Designing a nanobody against a Pneumocystis ribosomal protein/NADH dehydrogenase domain-containing protein

An arginine on one of the target's helices marks this site, offering both a charged tip for hydrogen bonds and a long stem for nonpolar contact. Nearby lie an exposed strand and the end of the chain. All structures and binding changes here are computed, and none is confirmed by measurement.

Target sequence: MGRYVLPKHIKELRFHLCQISEESKNTRLFIRKAYPILKKNNPYIPVLIREALGVSPMLWVRYEYGKEENLSLEGLSVKECKERVNSLLFGT

Starting nanobody: QVQLVESGGGLVQPRGSLRLSCAASGFTLSDYFMSWYRQAPGKEREMVSTITKVLGITNYSDSVKGRFTISRDNAKNTVYLHMNSLKPEDTAVYYCNAFGIRSNPWGQGTQVTVSS

The two are predicted to dock like this:
Amino acid sequence: MGRYVLPKHIKELRFHLCQISEESKNTRLFIRKAYPILKKNNPYIPVLIREALGVSPMLWVRYEYGKEENLSLEGLSVKECKERVNSLLFGT
Amino acid sequence: QVQLVESGGGLVQPRGSLRLSCAASGFTLSDYFMSWYRQAPGKEREMVSTITKVLGITNYSDSVKGRFTISRDNAKNTVYLHMNSLKPEDTAVYYCNAFGIRSNPWGQGTQVTVSS
């Protein structure tokens, strides 16, 4: 069962979001549930939460060799956030 | 105007193969996460496969993993779903979607019917 044990090629996660906006509400709820699991199961991978007023919710993933990918979380339900984030984290 | 047009569906026998195409117009496909969804009668639309915009990282639902392959041809502004080893439970209307486009258009879809 997937408990957010990240593949070894993932080096850093960064969530960007607005701390108060309705636009980021579901992103905040998703992160509230996922963050403890991510840190527990991946204690040596940085998971950064970058809050700023007015920013759209985003996830950035850094891989080996400086490669990065990003994913907008805007407009997603909590279920959709989980689905999209899992697609990015566990794809190949 | 932003459009996604799915094609390539049809009637196929079990264990057969099909290639679905999704042609994008009005936007550059490589700027977005692209996904395939499917919806069988009486069921919710479910995600089948995704491809990321920068690195082309792919993902698949457990039900299709190992049988379906998503790919993208940026020169043709088109995403594909190569479907192998088809089963009756793959019968559905298949849709592509470009995540993050504000209008968030859904096309008509393309029907895939796998005979039982």

Residues are numbered sequentially along each chain, not by an antibody scheme. Target residues are always labelled as such, and all others belong to the binder. At the outset, the binder's CDR2 loop lies along the strand around target E69 and reaches target T92, while framework Y37 and CDR3 meet the arginine, target R84. Each mutant is compared with the parent sequence, the best design up to that point.

1. Is V54I+F99T+G100S predicted to make the association less stable? V54 rests against target E69, with a backbone hydrogen bond to it. In CDR3, F99 covers target L71, S72, L76 and R84, while G100 has no lasting contact. Result: No, the modelled association becomes more stable, and this mutant becomes the parent sequence. I54 keeps valine's contacts, T99 hydrogen-bonds to target R84, and S100 grazes target S72. I101 gains contact with target M58, while K53 stops leaning on target N70. A hydroxyl may suit the arginine better than a ring does, but no mutation is isolated.

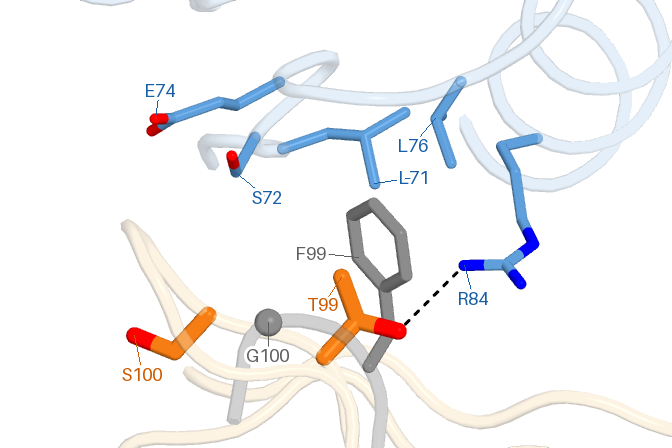
F99T and G100S near target L71, S72 and R84, with old side chains gray, new ones orange and target residues blue. Throughout, dashed lines are the polar contacts of just the one model drawn; the text follows the consensus of the predictions, so the two can differ.

2. Is F33Y predicted to strengthen or weaken binding? F33, in CDR1, sits against target L71 and R84. Result: Predicted to weaken it. Tyrosine keeps both contacts, M47 reaches target R84, and the N59 hydrogen bond shifts from the side chain of target S87 to its backbone. The contacts give no clear cause, though the added hydroxyl may be awkward to accommodate.

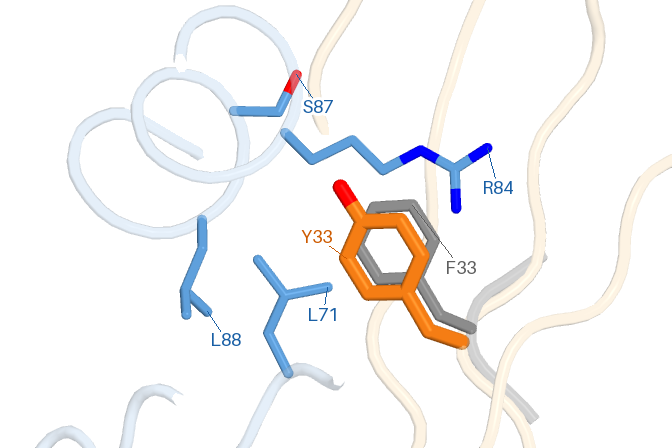
F33Y beside target L71, R84, S87 and L88.

3. Could S35Y weaken the interaction? S35, also in CDR1, only brushes target R84. Result: Yes, it is predicted to weaken it greatly. The mutant cannot be placed reliably on the target, perhaps because a large ring has no room beside the arginine.

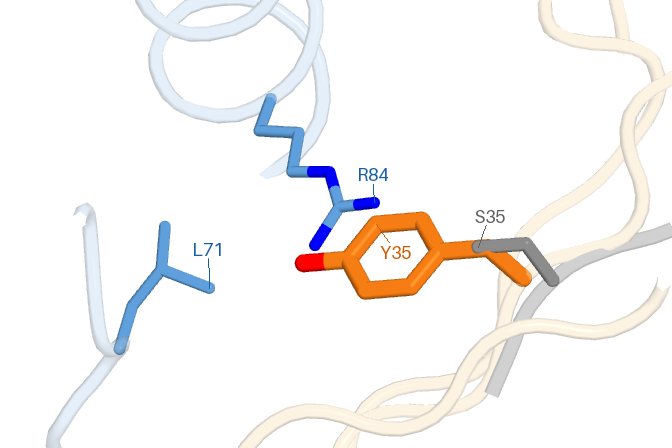
S35Y near target L71 and R84.

4. Is T52A+I57V expected to destabilize the association? In CDR2, T52 touches and hydrogen-bonds to target E69, and I57 lies against target Y63, G91 and T92. Result: Yes, the computed association is far less stable, with no dependable binding arrangement. Alanine cannot make threonine's side-chain hydrogen bond and valine has less reach than isoleucine, so either could be responsible.

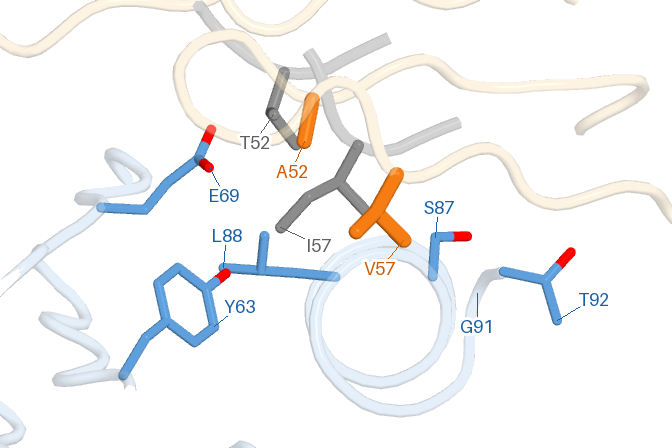
I57V and T52A near target Y63, E69, G91 and T92.

5. Should T50L+I57F strengthen or weaken binding? T50, in CDR2, lightly touches target S87, and I57 meets target Y63, G91 and T92. Result: Predicted to weaken it sharply. The binder's position becomes uncertain. Both replacements add bulk and may crowd the end of the target's helix, but their effects cannot be separated.

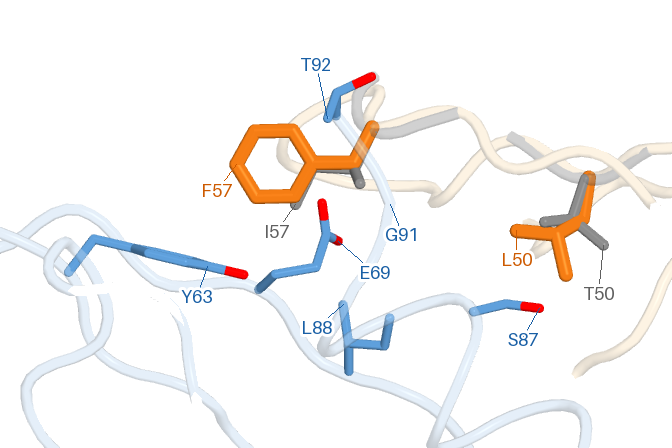
I57F and T50L, overlaid on the parent's pose, near target Y63, S87, G91 and T92.

6. Could N59H weaken the interaction? N59, in CDR2, hydrogen-bonds to target S87 and contacts target S87 and G91. Result: Unlikely; it is predicted to strengthen it, and N59H joins the parent sequence. Histidine stays against both residues without the hydrogen bond. Its flat ring probably covers the helix end well enough to outweigh that loss.

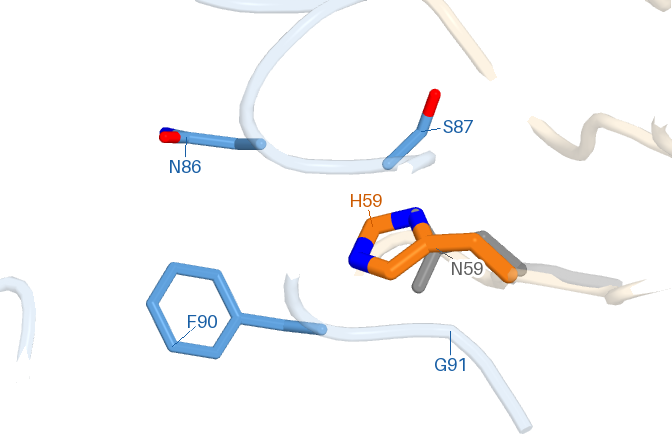
N59H beside target N86, S87, F90 and G91.

7. Is G56A+R102Y+N104T predicted to make the association less stable? G56, in CDR2, skims target E69 and T92. In CDR3, R102 has a backbone hydrogen bond with target E74, and N104 brushes target L76 and R84. Result: Yes, the modelled association is less stable. A56 skims only target E69, and neither Y102 nor T104 holds a contact. The lost bond may matter, as may the loss of glycine's flexibility.

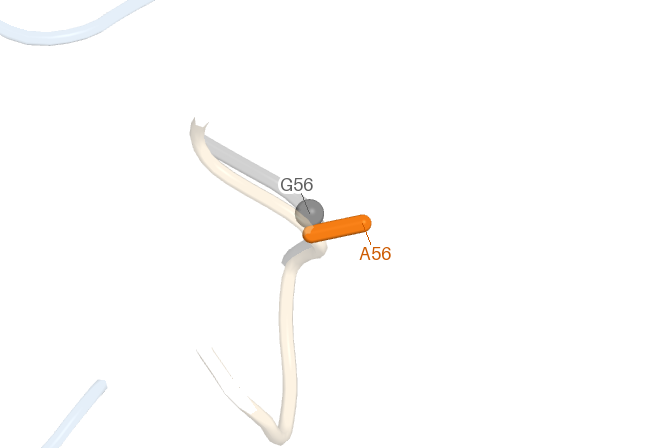
G56A, with no target residue close enough to be drawn.

8. Is F33L+I101R predicted to strengthen or weaken binding? F33 lies against target L71 and R84, while I101, in CDR3, has only faint contact with target S56, S72 and E74. Result: Predicted to weaken it greatly. No trustworthy complex emerges. Leucine lacks the ring's broad face, and arginine brings length and charge, so either may disturb the fit.

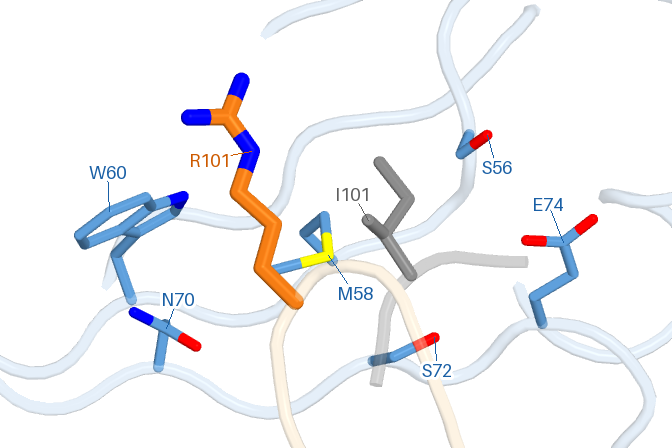
I101R near target S56, M58, S72 and E74.

9. Could F33L+T99V weaken the interaction? F33 touches target L71 and R84, and T99 hydrogen-bonds to that same arginine. Result: Yes, a large weakening is predicted, and the pose is unresolved. Valine has threonine's shape but no hydroxyl to make the bond. F33L also appears in mutant 8, however, and could account for the outcome alone.

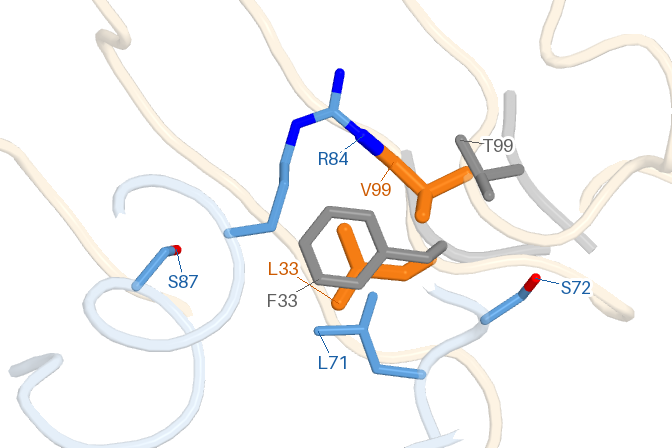
T99V and F33L near target L71, S72, R84 and S87.

10. Is S35T+I57L+S100L expected to destabilize the association? S35 grazes target R84, I57 rests on target Y63, G91 and T92, and S100 grazes target S72. Result: Yes, the computed association is much less stable, without a reliable pose. Enlarging two serines may cause crowding, and leucine branches differently from isoleucine, but the cause remains open.

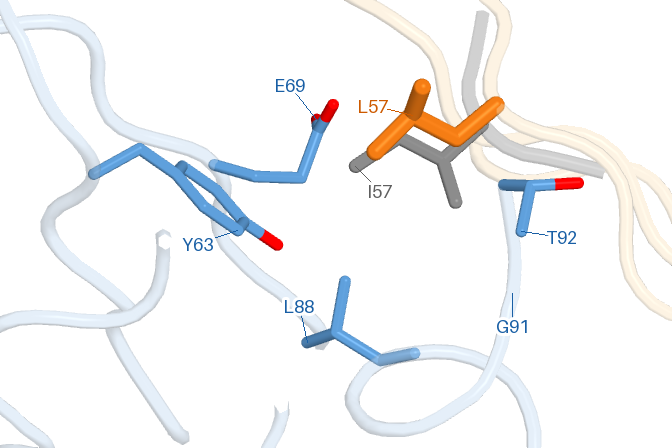
I57L, overlaid on the parent's pose, near target Y63, G91 and T92.

11. Should T99S strengthen or weaken binding? T99 is hydrogen-bonded to target R84. Result: Predicted to weaken it greatly. Serine bonds to the backbone of target S72 instead, and framework R45 gains a salt bridge with target E80. Threonine's methyl group probably fills space and helps aim the hydroxyl at the arginine, so a hydroxyl alone seems insufficient.

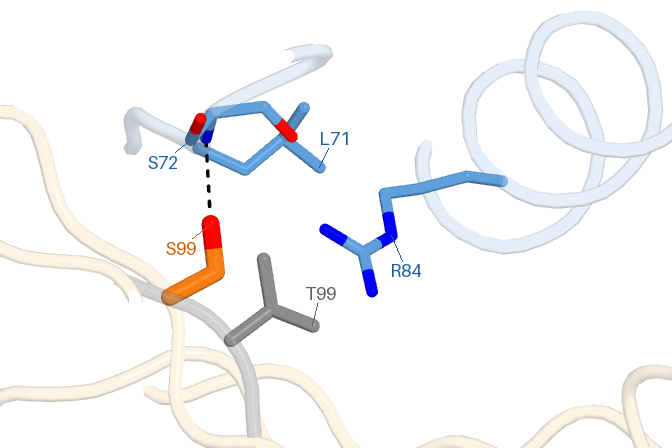
T99S among target L71, S72 and R84.

12. Could F33L+I54D+G56Y weaken the interaction? F33 contacts target L71 and R84, I54 lies on target E69 with a backbone hydrogen bond, and G56 skims target E69 and T92. Result: Yes, it is expected to weaken it severely. The model finds no convincing placement. Aspartate may be repelled by target E69, although the bulky Y56 and the recurring F33L are also suspects.

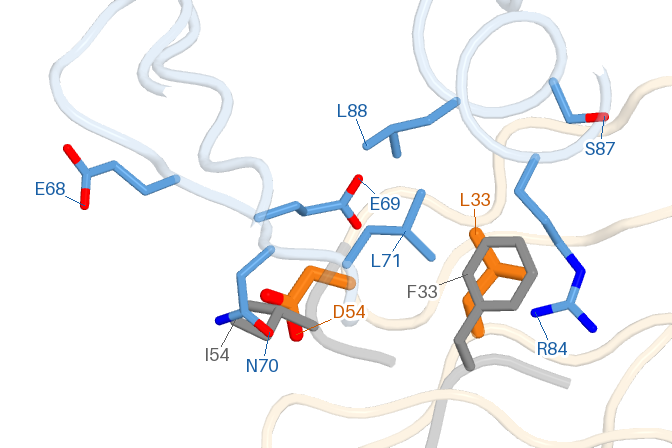
F33L and I54D near target E68, E69, L71 and R84.

13. Is I54K+N97D+S100T predicted to make the association less stable? I54 touches and backbone-bonds to target E69, N97 in CDR3 hydrogen-bonds to target R84, and S100 brushes target S72. Result: Yes, the modelled association is far less stable, and its geometry is uncertain. Both new charges look complementary to their target neighbours, but burying a charge costs hydration, which may cancel the attraction. S100T could also contribute.

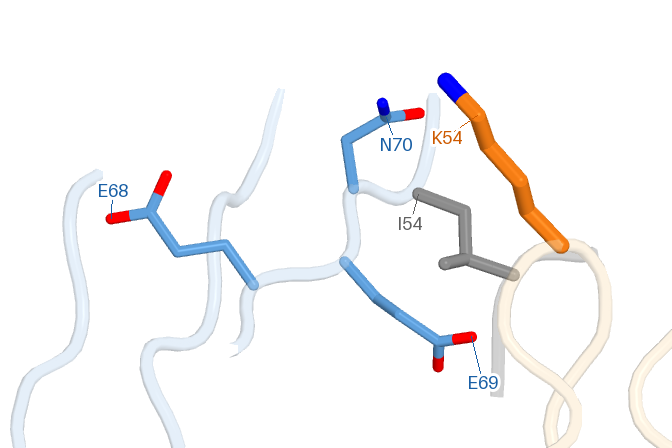
I54K near target E68, E69 and N70.

14. Is I57R+N104H predicted to strengthen or weaken binding? I57 sits against target Y63, G91 and T92, while N104 just reaches target L76 and R84. Result: Predicted to strengthen it, and both mutations enter the parent sequence. R57 keeps contact with target Y63 and T92 and hydrogen-bonds to target H9 and the backbone of target G91. H104 has no lasting contact. F33, Y37 and K53 gain packing against target L88, R84 and N70, respectively. Arginine's nonpolar stem and polar tip plausibly explain the gain, though I57R is not tested alone.

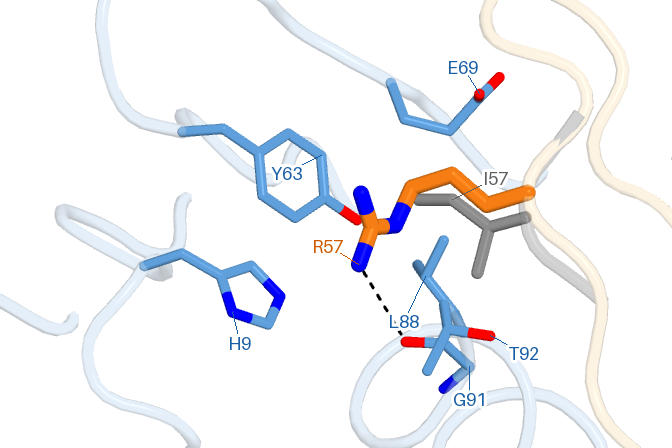
I57R among target H9, Y63, G91 and T92.

15. Could N97F weaken the interaction? N97 makes a hydrogen bond to target R84. Result: Yes, it is predicted to weaken it greatly, leaving no credible pose. Phenylalanine cannot accept that bond and probably crowds the arginine.

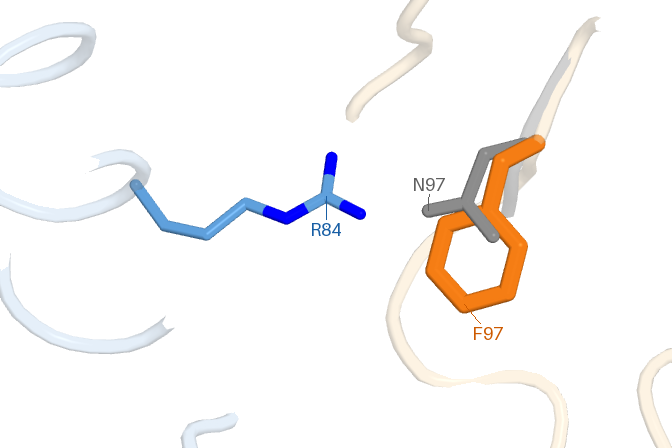
N97F next to target R84.

16. Is F33Q expected to destabilize the association? F33 now nestles against target L71, R84 and L88. Result: Yes, the computed association is far less stable, and the binder cannot be positioned with confidence. A flexible, polar amide is probably a poor substitute for a ring beside two leucines.

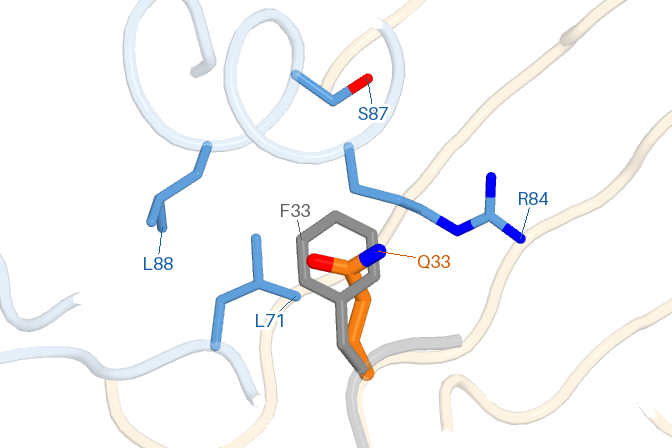
F33Q, overlaid on the parent's pose, near target L71, R84 and L88.

17. Should T52S+I54G+R57F strengthen or weaken binding? T52 and I54 both touch and hydrogen-bond to target E69. R57 bonds to target H9 and G91 and rests on target Y63 and T92. Result: Predicted to weaken it sharply. S52 keeps threonine's contacts, but G54 retains only the backbone bond. F57 touches all of arginine's partners without hydrogen-bonding to them. Lost packing at 54 and lost bonds at 57 are both plausible causes.

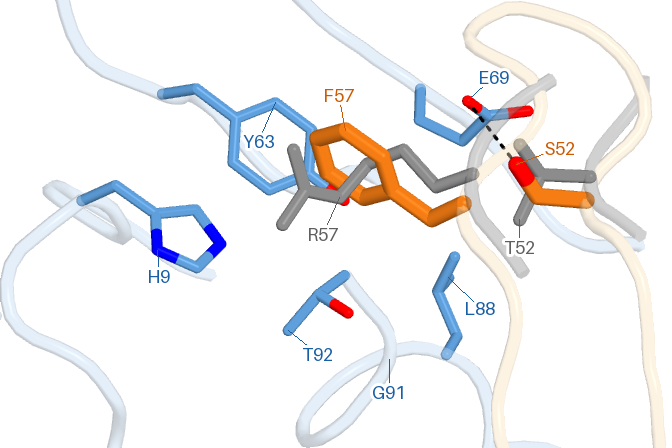
R57F and T52S near target H9, Y63, E69 and G91.

18. Could F33Y+L55T weaken the interaction? F33 meets target L71, R84 and L88. L55, in CDR2, spreads over target Y63, K67, E68 and E69, with a backbone bond to the last. Result: Yes, a large weakening is predicted. Y33 gains hydrogen bonds to target S87 and the backbone of target R84 but leaves target L88. T55 adds a bond to target E69 but loses its other neighbours. R57 gains packing on target H9, while T99 loses it on target L76 and R84, as does S100 on target S72. The new bonds apparently do not repay the lost packing.

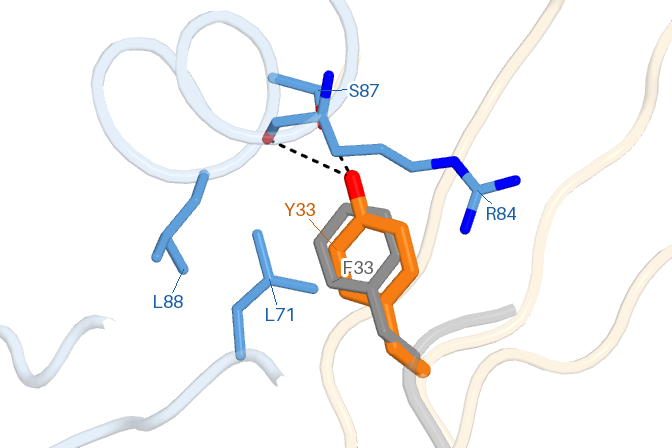
F33Y beside target L71, R84, S87 and L88.

The best design is mutant 14, which carries V54I+I57R+N59H+F99T+G100S+N104H. Its modelled interface is confident, and it is predicted to bind far better than the starting nanobody.

Final nanobody: QVQLVESGGGLVQPRGSLRLSCAASGFTLSDYFMSWYRQAPGKEREMVSTITKILGRTHYSDSVKGRFTISRDNAKNTVYLHMNSLKPEDTAVYYCNATSIRSHPWGQGTQVTVSS

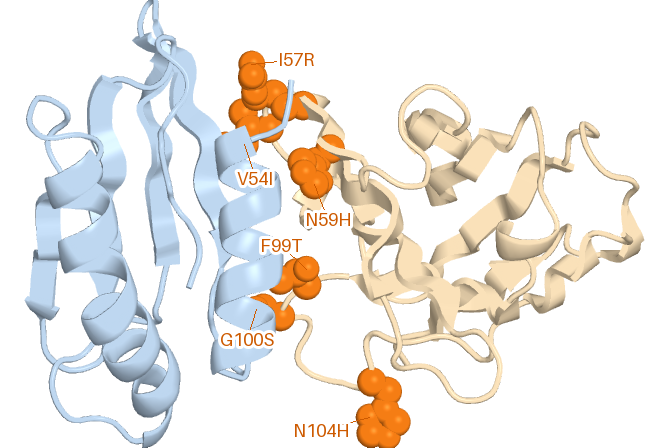
The whole final complex, with the target pale blue, the binder pale orange and side chains that differ from the start as orange spheres.

Around target R84, the predictions favor phenylalanine at 33, which also covers target L71 and L88, a small residue at 35, and hydrogen bonds from Y37, N97 and T99. Single mutations argue against tyrosine or glutamine at 33, tyrosine at 35, phenylalanine at 97 and serine at 99. Nearby, S100 bonds to target S72 and E74, and E44 forms a salt bridge with target K79, though E44 is never varied.

Along the target's strand, the favored design has a hydroxyl at 52 for target E69, K53 bonded to target N70, and nonpolar side chains at 54 and 55. Near the target's chain end, it has histidine at 59, a backbone bond from T58, and a long hydrogen-bond donor, arginine, at 57. Apart from N59H, the evidence on these positions comes from combined mutations or contacts alone. Overall, the predictions favor preserving close packing, and caution against adding bulk near target R84, charge at 54, or hydrogen bonds at the expense of fit.